Side-chain replacements in a minibinder against a COQ10 START domain protein

The starting design is a helical minibinder of 78 residues, and the prediction finds no reliable way to seat it on its target. That target is a coenzyme Q-binding protein COQ10 START domain-containing protein from the Terrabacteria group, or possibly one domain of it.

Target sequence: MPKSEASVTIDAPMEKIFDAVADQEKAAQYHASGVLTAVNGKPDEVGSSADFDYRVVVGMTVHAKLTVLEVDKPRRLVLEMSGTMPGEWTWNLEQEGQAVKVNFTIDYRVPGGILGKIANQLFLGRINQGNLETTLRGLKVYCET

Starting design: LSAALKFFKFAFSNTKDKELKSEMIKELVKYLKKGGKFDEDEEKALVDFIKKELKKPYSKDDKNAMKAFIKLIASKNQ

Predicted structure:
Amino acid sequence: MPKSEASVTIDAPMEKIFDAVADQEKAAQYHASGVLTAVNGKPDEVGSSADFDYRVVVGMTVHAKLTVLEVDKPRRLVLEMSGTMPGEWTWNLEQEGQAVKVNFTIDYRVPGGILGKIANQLFLGRINQGNLETTLRGLKVYCET
Amino acid sequence: LSAALKFFKFAFSNTKDKELKSEMIKELVKYLKKGGKFDEDEEKALVDFIKKELKKPYSKDDKNAMKAFIKLIASKNQ
């Protein structure tokens, strides 16, 4: 199953980091490529959602809805991304001394057939890894300033 | 049309990574050479899409890959 995964260490309180990943209005501030268009429900409530126009790379914007599937505050958040590039987002936070290790995973849902496999294997794996790393760098700056 | 075809066309049309476009076409050709098949509707839509892309400015290598794909489908369907 295709997935992208990265970690970053952030020198900030775990609760602040969790709030920054769970609250999509805060997420819009550090995701330079995402424009928040709607919010439904509370940030860390299962079933709540947010809609984004999300730039994956230069020249490519996708429409996405992020829906909260699982919350274990302040350690874990799972969201479903539906729309053009369906998938599942998993955030895990772990205290490591004075800092917090933040792990971010995107698991893609592969559309059926060879066309879906080719597109996911070559496009999403290559593109989503870069986007994931950029997101973590933005989160680090946001939380540490 | 299938979600997979819509996503493939979206990814192919919207990336500026020239190596990615070529790789996507090469994987289609590889699939056909190994005896792979497409749904009749998907095949028609994919061929139509690639024929449209051939009219755009692409590198020689990209155009050759797209032409090879169309030739392979034509030879398999007679």

All structures are computed, and each outcome comes from comparing predicted interfaces, not from measurement. Every step alters the baseline, the best binder up to that point.

Step 1 makes the replacements A4G in helix 1 and T15M in the following loop, and predicted binding is improved. The binder now takes a defined position, with G4 grazing target P111, G112, L115 and G116, and M15 resting against target L122 and F123. Glycine may allow a closer approach, and methionine may reach nonpolar surface that threonine cannot, but their effects are not separated. Both enter the baseline.

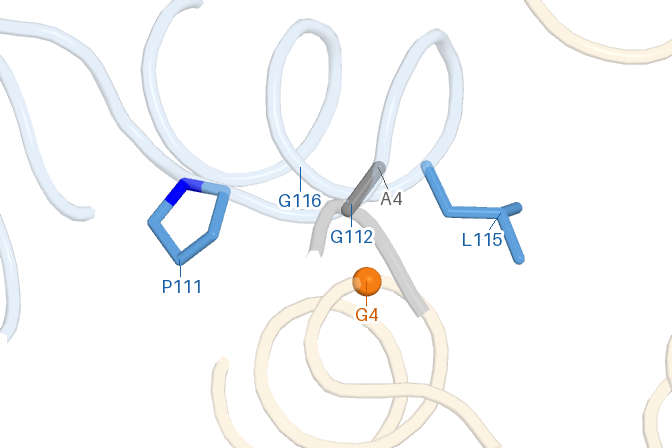
A4G beside target P111, G112, L115 and G116, with the old side chain gray, the new one orange and target residues blue. Only one of the repeated predictions is pictured each time, with dashes for its possible hydrogen bonds; the text follows the consensus of the predictions, so the two can differ.

Step 2 combines F10A and A11S in helix 1, and predicted binding is greatly improved. F10 lies against target V57, G59, M60 and F123, whereas A10 meets only M60. Serine at 11 keeps alanine's contacts with target A119 and F123. Elsewhere, binder F7 reaches target T84, while binder N14 meets target V57 and hydrogen-bonds to the backbone of target V58. Removing the bulky ring plausibly lets the helix settle, although the serine may also contribute. Both replacements are carried forward.

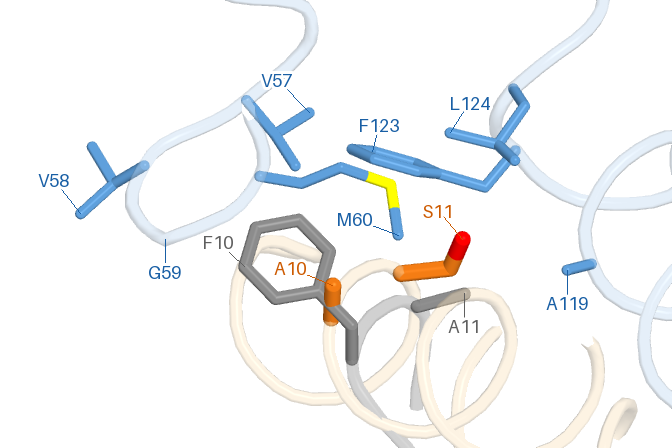
F10A and A11S with target V57 through M60, A119, F123 and L124.

In step 3, E27A in helix 2 and F38Y in the next loop reduce predicted binding. Position 27 still touches target I118, and position 38 target I114 and L115, but binder L28 parts from I118. The added hydroxyl may suit this nonpolar patch poorly, or alanine may cover too little of it. The baseline stands.

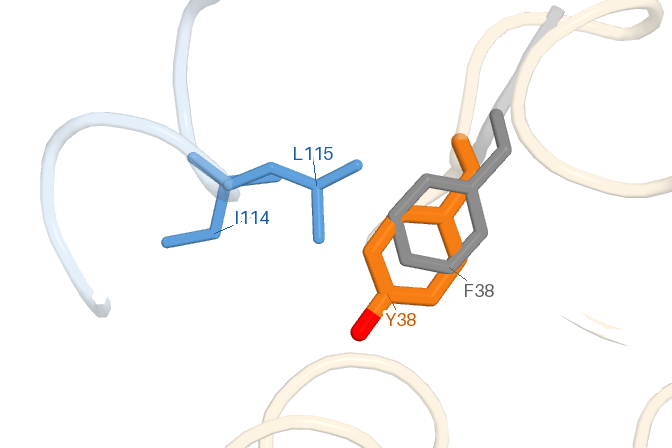
F38Y next to target I114 and L115.

Y31V, alone in step 4, reduces predicted binding. Valine keeps this helix 2 position in contact with target I114, and binder L46 gains target L115, yet binder S11 and L28 lose target A119 and I118, respectively. The short, branched side chain probably supports the helical target surface less well than a broad ring. Tyrosine stays.

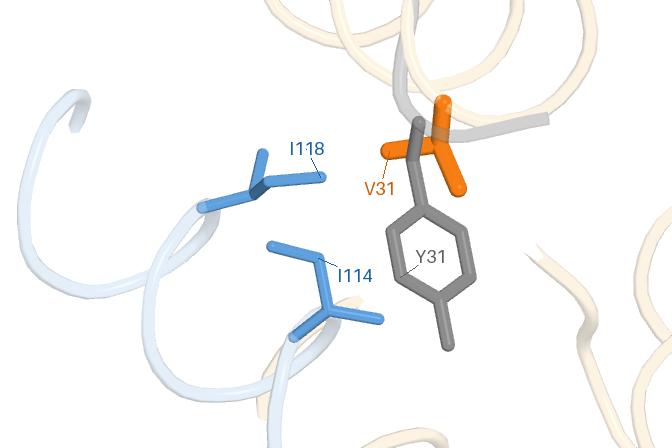
Y31V near target I114 and I118.

Step 5 tries Y58H in a binder loop and leaves predicted binding essentially unchanged. Neither side chain touches the target consistently, which likely explains the indifference. The replacement is not kept.

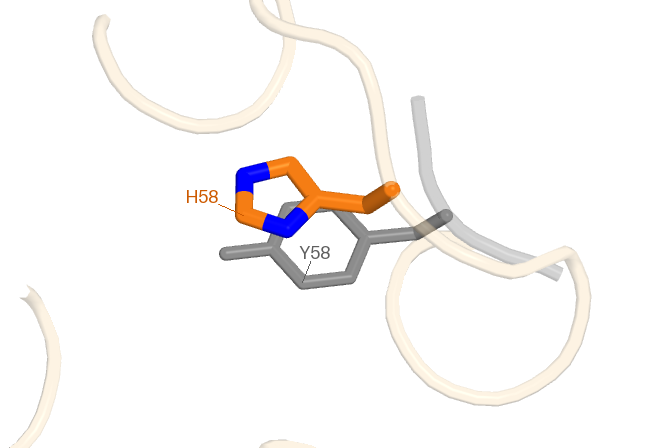
Y58H, with the old binder overlaid on the new pose and no target residue near enough to draw.

Step 6 restores two starting residues through S11A and M15T, and predicted binding is reduced. Alanine retains target A119 and F123, but threonine holds F123 while giving up target L122, and binder M24 loses A119. This suggests that methionine's reach matters, though a role for the serine cannot be excluded. S11 and M15 remain.

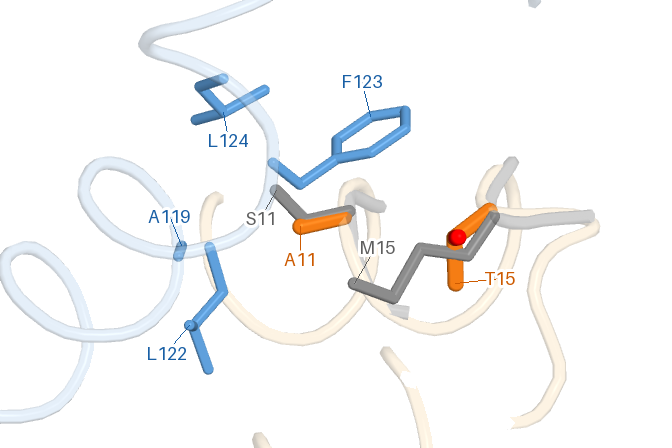
S11A and M15T with target A119, L122, F123 and L124.

With F7I and F8K in step 7, predicted binding is sharply reduced. In the baseline, F7 nestles among target M60, T84, M85, V110, P111 and L124, and F8 covers target L115 and I118. The variant has no dependable placement. A smaller side chain at 7 and a charge at 8 presumably undo a hydrophobic anchor on helix 1, and both are discarded.

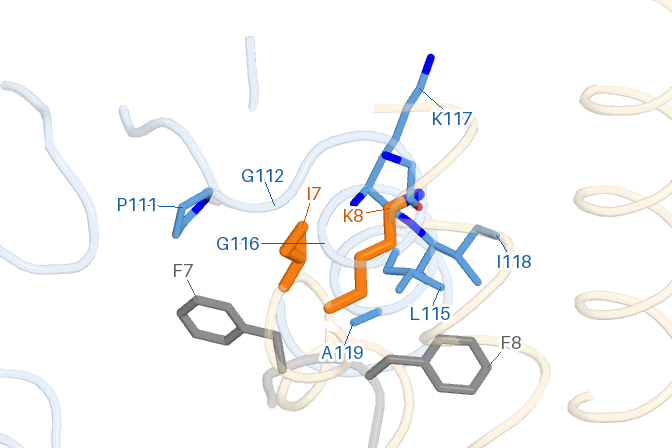
F7I and F8K, overlaid on the earlier design's pose, with target P111, G112 and I114 through A119.

Step 8 pairs Y31I with F38Y, which greatly reduces predicted binding. Isoleucine still meets target I114, but Y38 loses that residue and keeps only target L115. Binder M24 and L28 also come away from target I118. Altering the two aromatic residues together appears to loosen helix 2 from the target, and neither change is adopted.

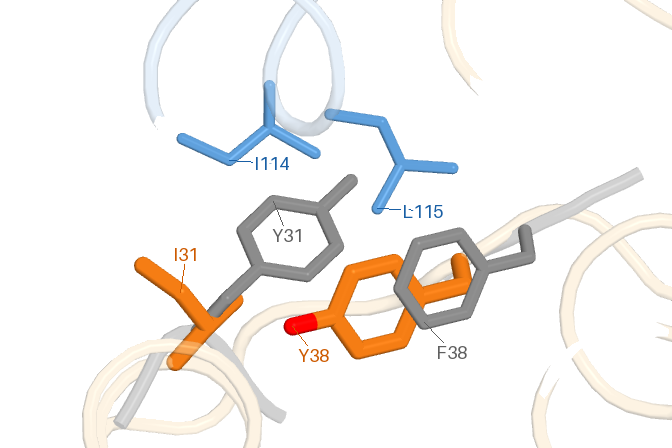
Y31I and F38Y beside target I114 and L115.

Step 9 introduces S13N in helix 1, and predicted binding is improved. Neither serine nor asparagine makes a lasting contact with the target, so the contacts do not explain the gain. N13 joins the baseline.

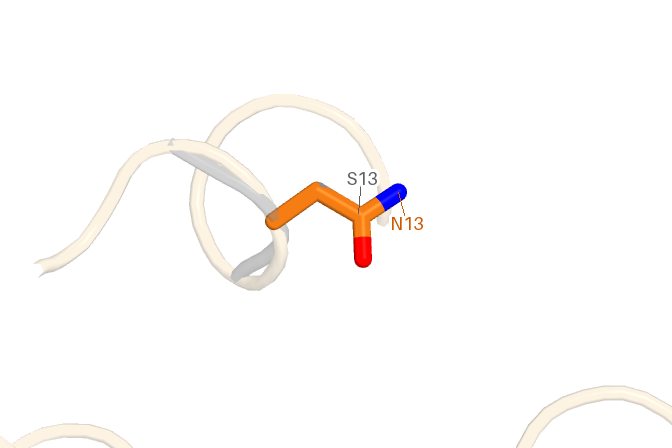
S13N, with no target residue close enough to be shown.

In step 10, N14L in helix 1 and E42V in helix 3 leave predicted binding much reduced. Leucine preserves contact with target V57 and F123, but its side chain cannot form asparagine's hydrogen bond to the target V58 backbone. V42 only brushes target L115, against which E42 rests. Binder F7 gains target V62, while binder A10 loses target M60. The missing bond and the looser packing could each contribute, and the baseline is retained.

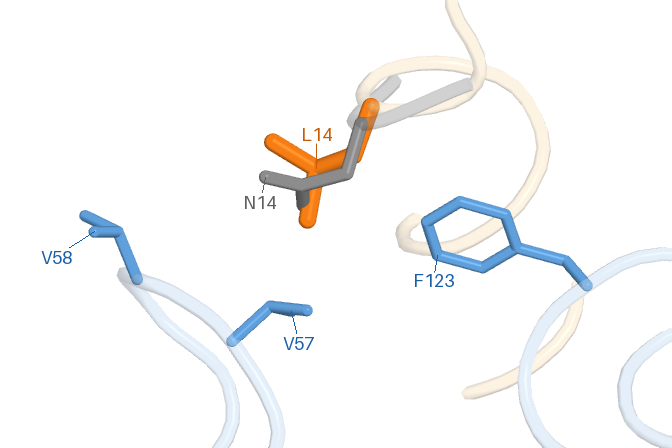
N14L with target V57, V58 and F123.

Y31E and F38S follow in step 11, and predicted binding is strongly reduced. E31 stays on target I114 and adds a salt bridge to target K117, whereas S38 gives up the ring's hold on target I114 and L115. Binder L28 and L32 pick up contacts on that patch, and binder E42 loses L115. The new charge pair seemingly cannot make up for the missing aromatic rings. The variant is dropped.

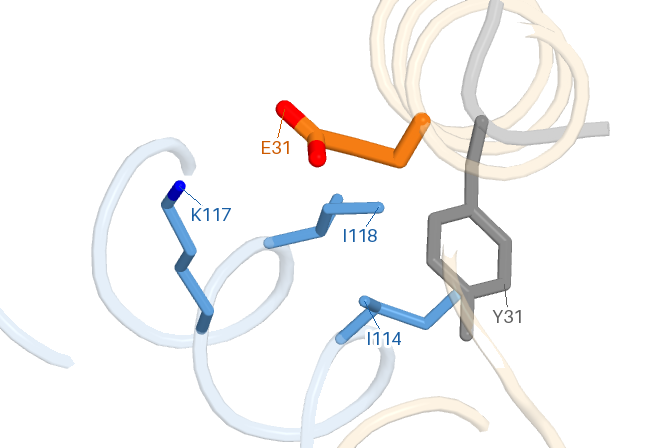
Y31E near target I114, K117 and I118.

Step 12 makes N14Y and L20G, with a large reduction in predicted binding. Y14 keeps target V57, F123 and a hydrogen bond to the target V58 backbone, and also leans on V58, but binder A10 loses target M60. L20 skims target L122 and R126, and G20 only L122. Tyrosine may displace helix 1, or glycine may destabilize helix 2. Neither is kept.

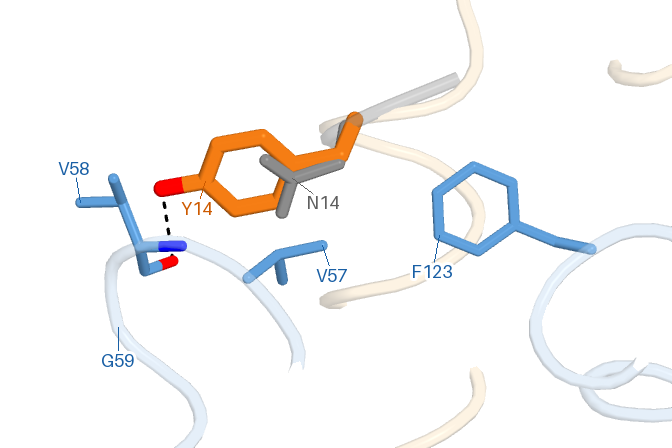
N14Y with target V57, V58, G59 and F123.

After F8L and E42S in step 13, predicted binding is greatly reduced. In the baseline, F8 and E42 both lie against target L115, with F8 also reaching target I118, but the variant cannot be placed with confidence. The smaller side chains may leave this patch too thinly covered. The baseline stays.

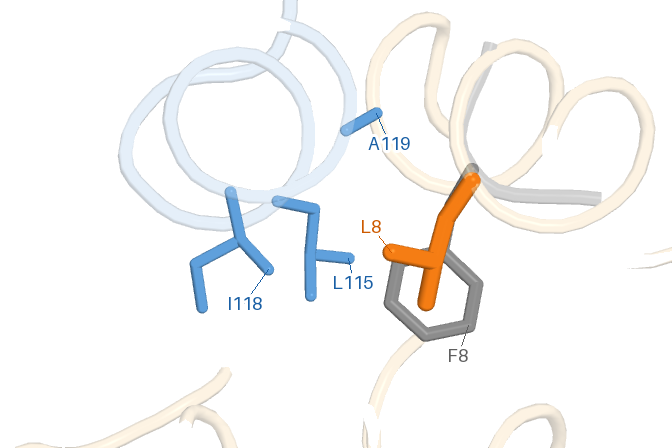
F8L beside target L115, I118 and A119.

S11M, the sole replacement in step 14, sharply reduces predicted binding. Methionine keeps serine's contacts with target A119 and F123 and extends to target V57 and L124. Added contact need not mean a better fit: the helix probably passes so close here that only a small residue sits comfortably. Serine is retained.

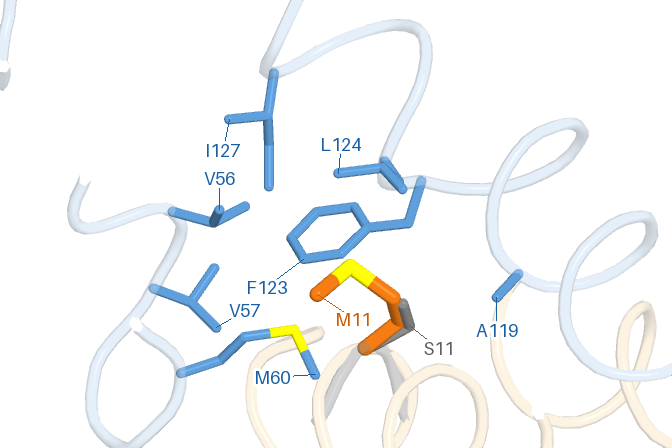
S11M among target V56, V57, M60, A119, F123, L124 and I127.

Step 15 combines M15L with M24Q, and predicted binding is severely reduced. In the baseline, M15 covers target L122 and F123, and M24 on helix 2 covers target I118, A119 and L122. Without them the binder finds no settled position. Glutamine's polar amide may be a poor match for this surface, and branched leucine may fit less readily than flexible methionine. Both methionines stay.

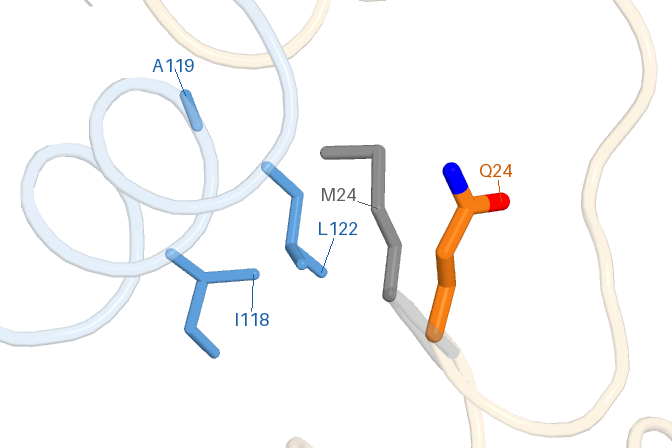
M24Q, overlaid on the earlier design's pose, with target I118, A119 and L122.

In step 16, N14V and M15V greatly reduce predicted binding. Each valine touches only target F123, so position 14 loses target V57 and the backbone hydrogen bond, and position 15 loses target L122. Binder S11 and M24 also leave target A119. Valine seems to lack both the polar group used at 14 and the length used at 15. The pair is set aside.

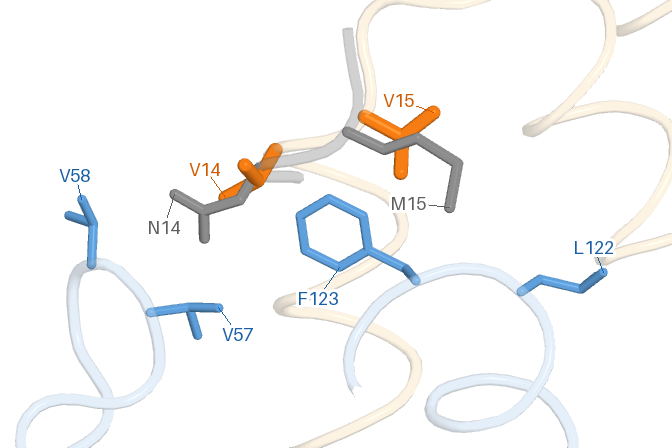
N14V and M15V with target V57, V58, L122 and F123.

Step 17 tests F8Q alone, and predicted binding is strongly reduced. Whereas phenylalanine sits on target L115 and I118, glutamine makes no persistent contact, and the binder docks differently. The nonpolar ring thus appears to help fix the binder's orientation, and it is kept.

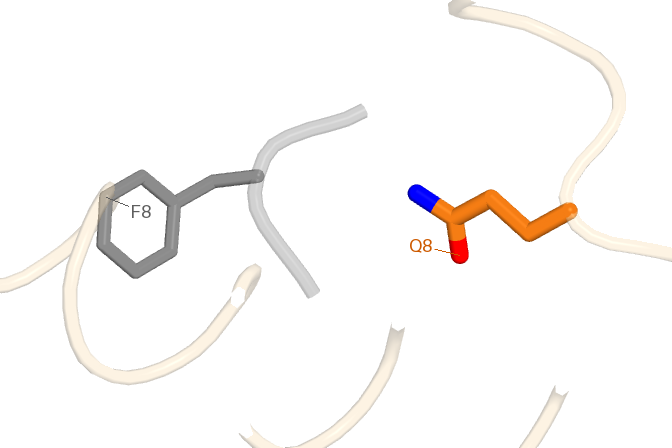
F8Q, with the old binder overlaid on the new pose and no target residue within drawing range.

The best design overall is the baseline from step 9, carrying A4G, F10A, A11S, S13N and T15M. Its predicted binding is greatly improved over the start, and its interface is modelled with confidence.

Final design: LSAGLKFFKASFNNMKDKELKSEMIKELVKYLKKGGKFDEDEEKALVDFIKKELKKPYSKDDKNAMKAFIKLIASKNQ

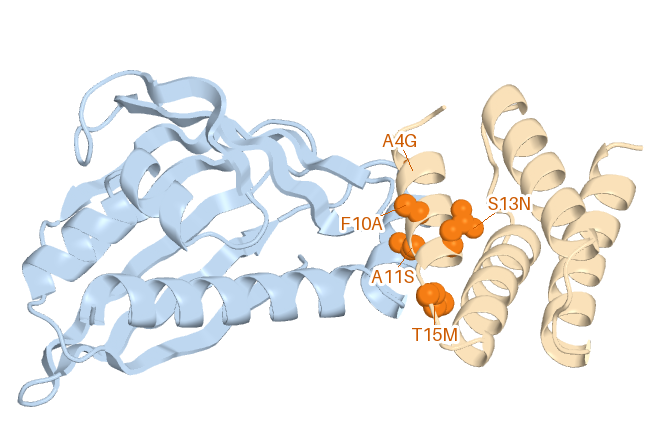
The final complex, with the target pale blue, the binder pale orange and side chains that differ from the start as orange spheres.

The predictions favor a largely hydrophobic binder face laid along target I114 to L124. Aromatic rings suit binder positions 7 and 8, facing the target's M60 and P111 region and its L115 and I118, and positions 31 and 38, facing target I114. Flexible, nonpolar methionines suit binder 15 and 24, around target L122. Small residues are favored at binder 4, 10 and 11, and asparagine at 14 supplies a hydrogen bond to the target V58 backbone. Asparagine is also preferred at binder 13, for no evident reason. Single replacements support the preferences at 8, 11, 13 and 31, while the others rest on paired changes. The predictions argue against bulk at 10 and 11, against trading away the asparagine at 14, and against shorter or more polar substitutes for the interface rings and methionines, even when these bring a new salt bridge.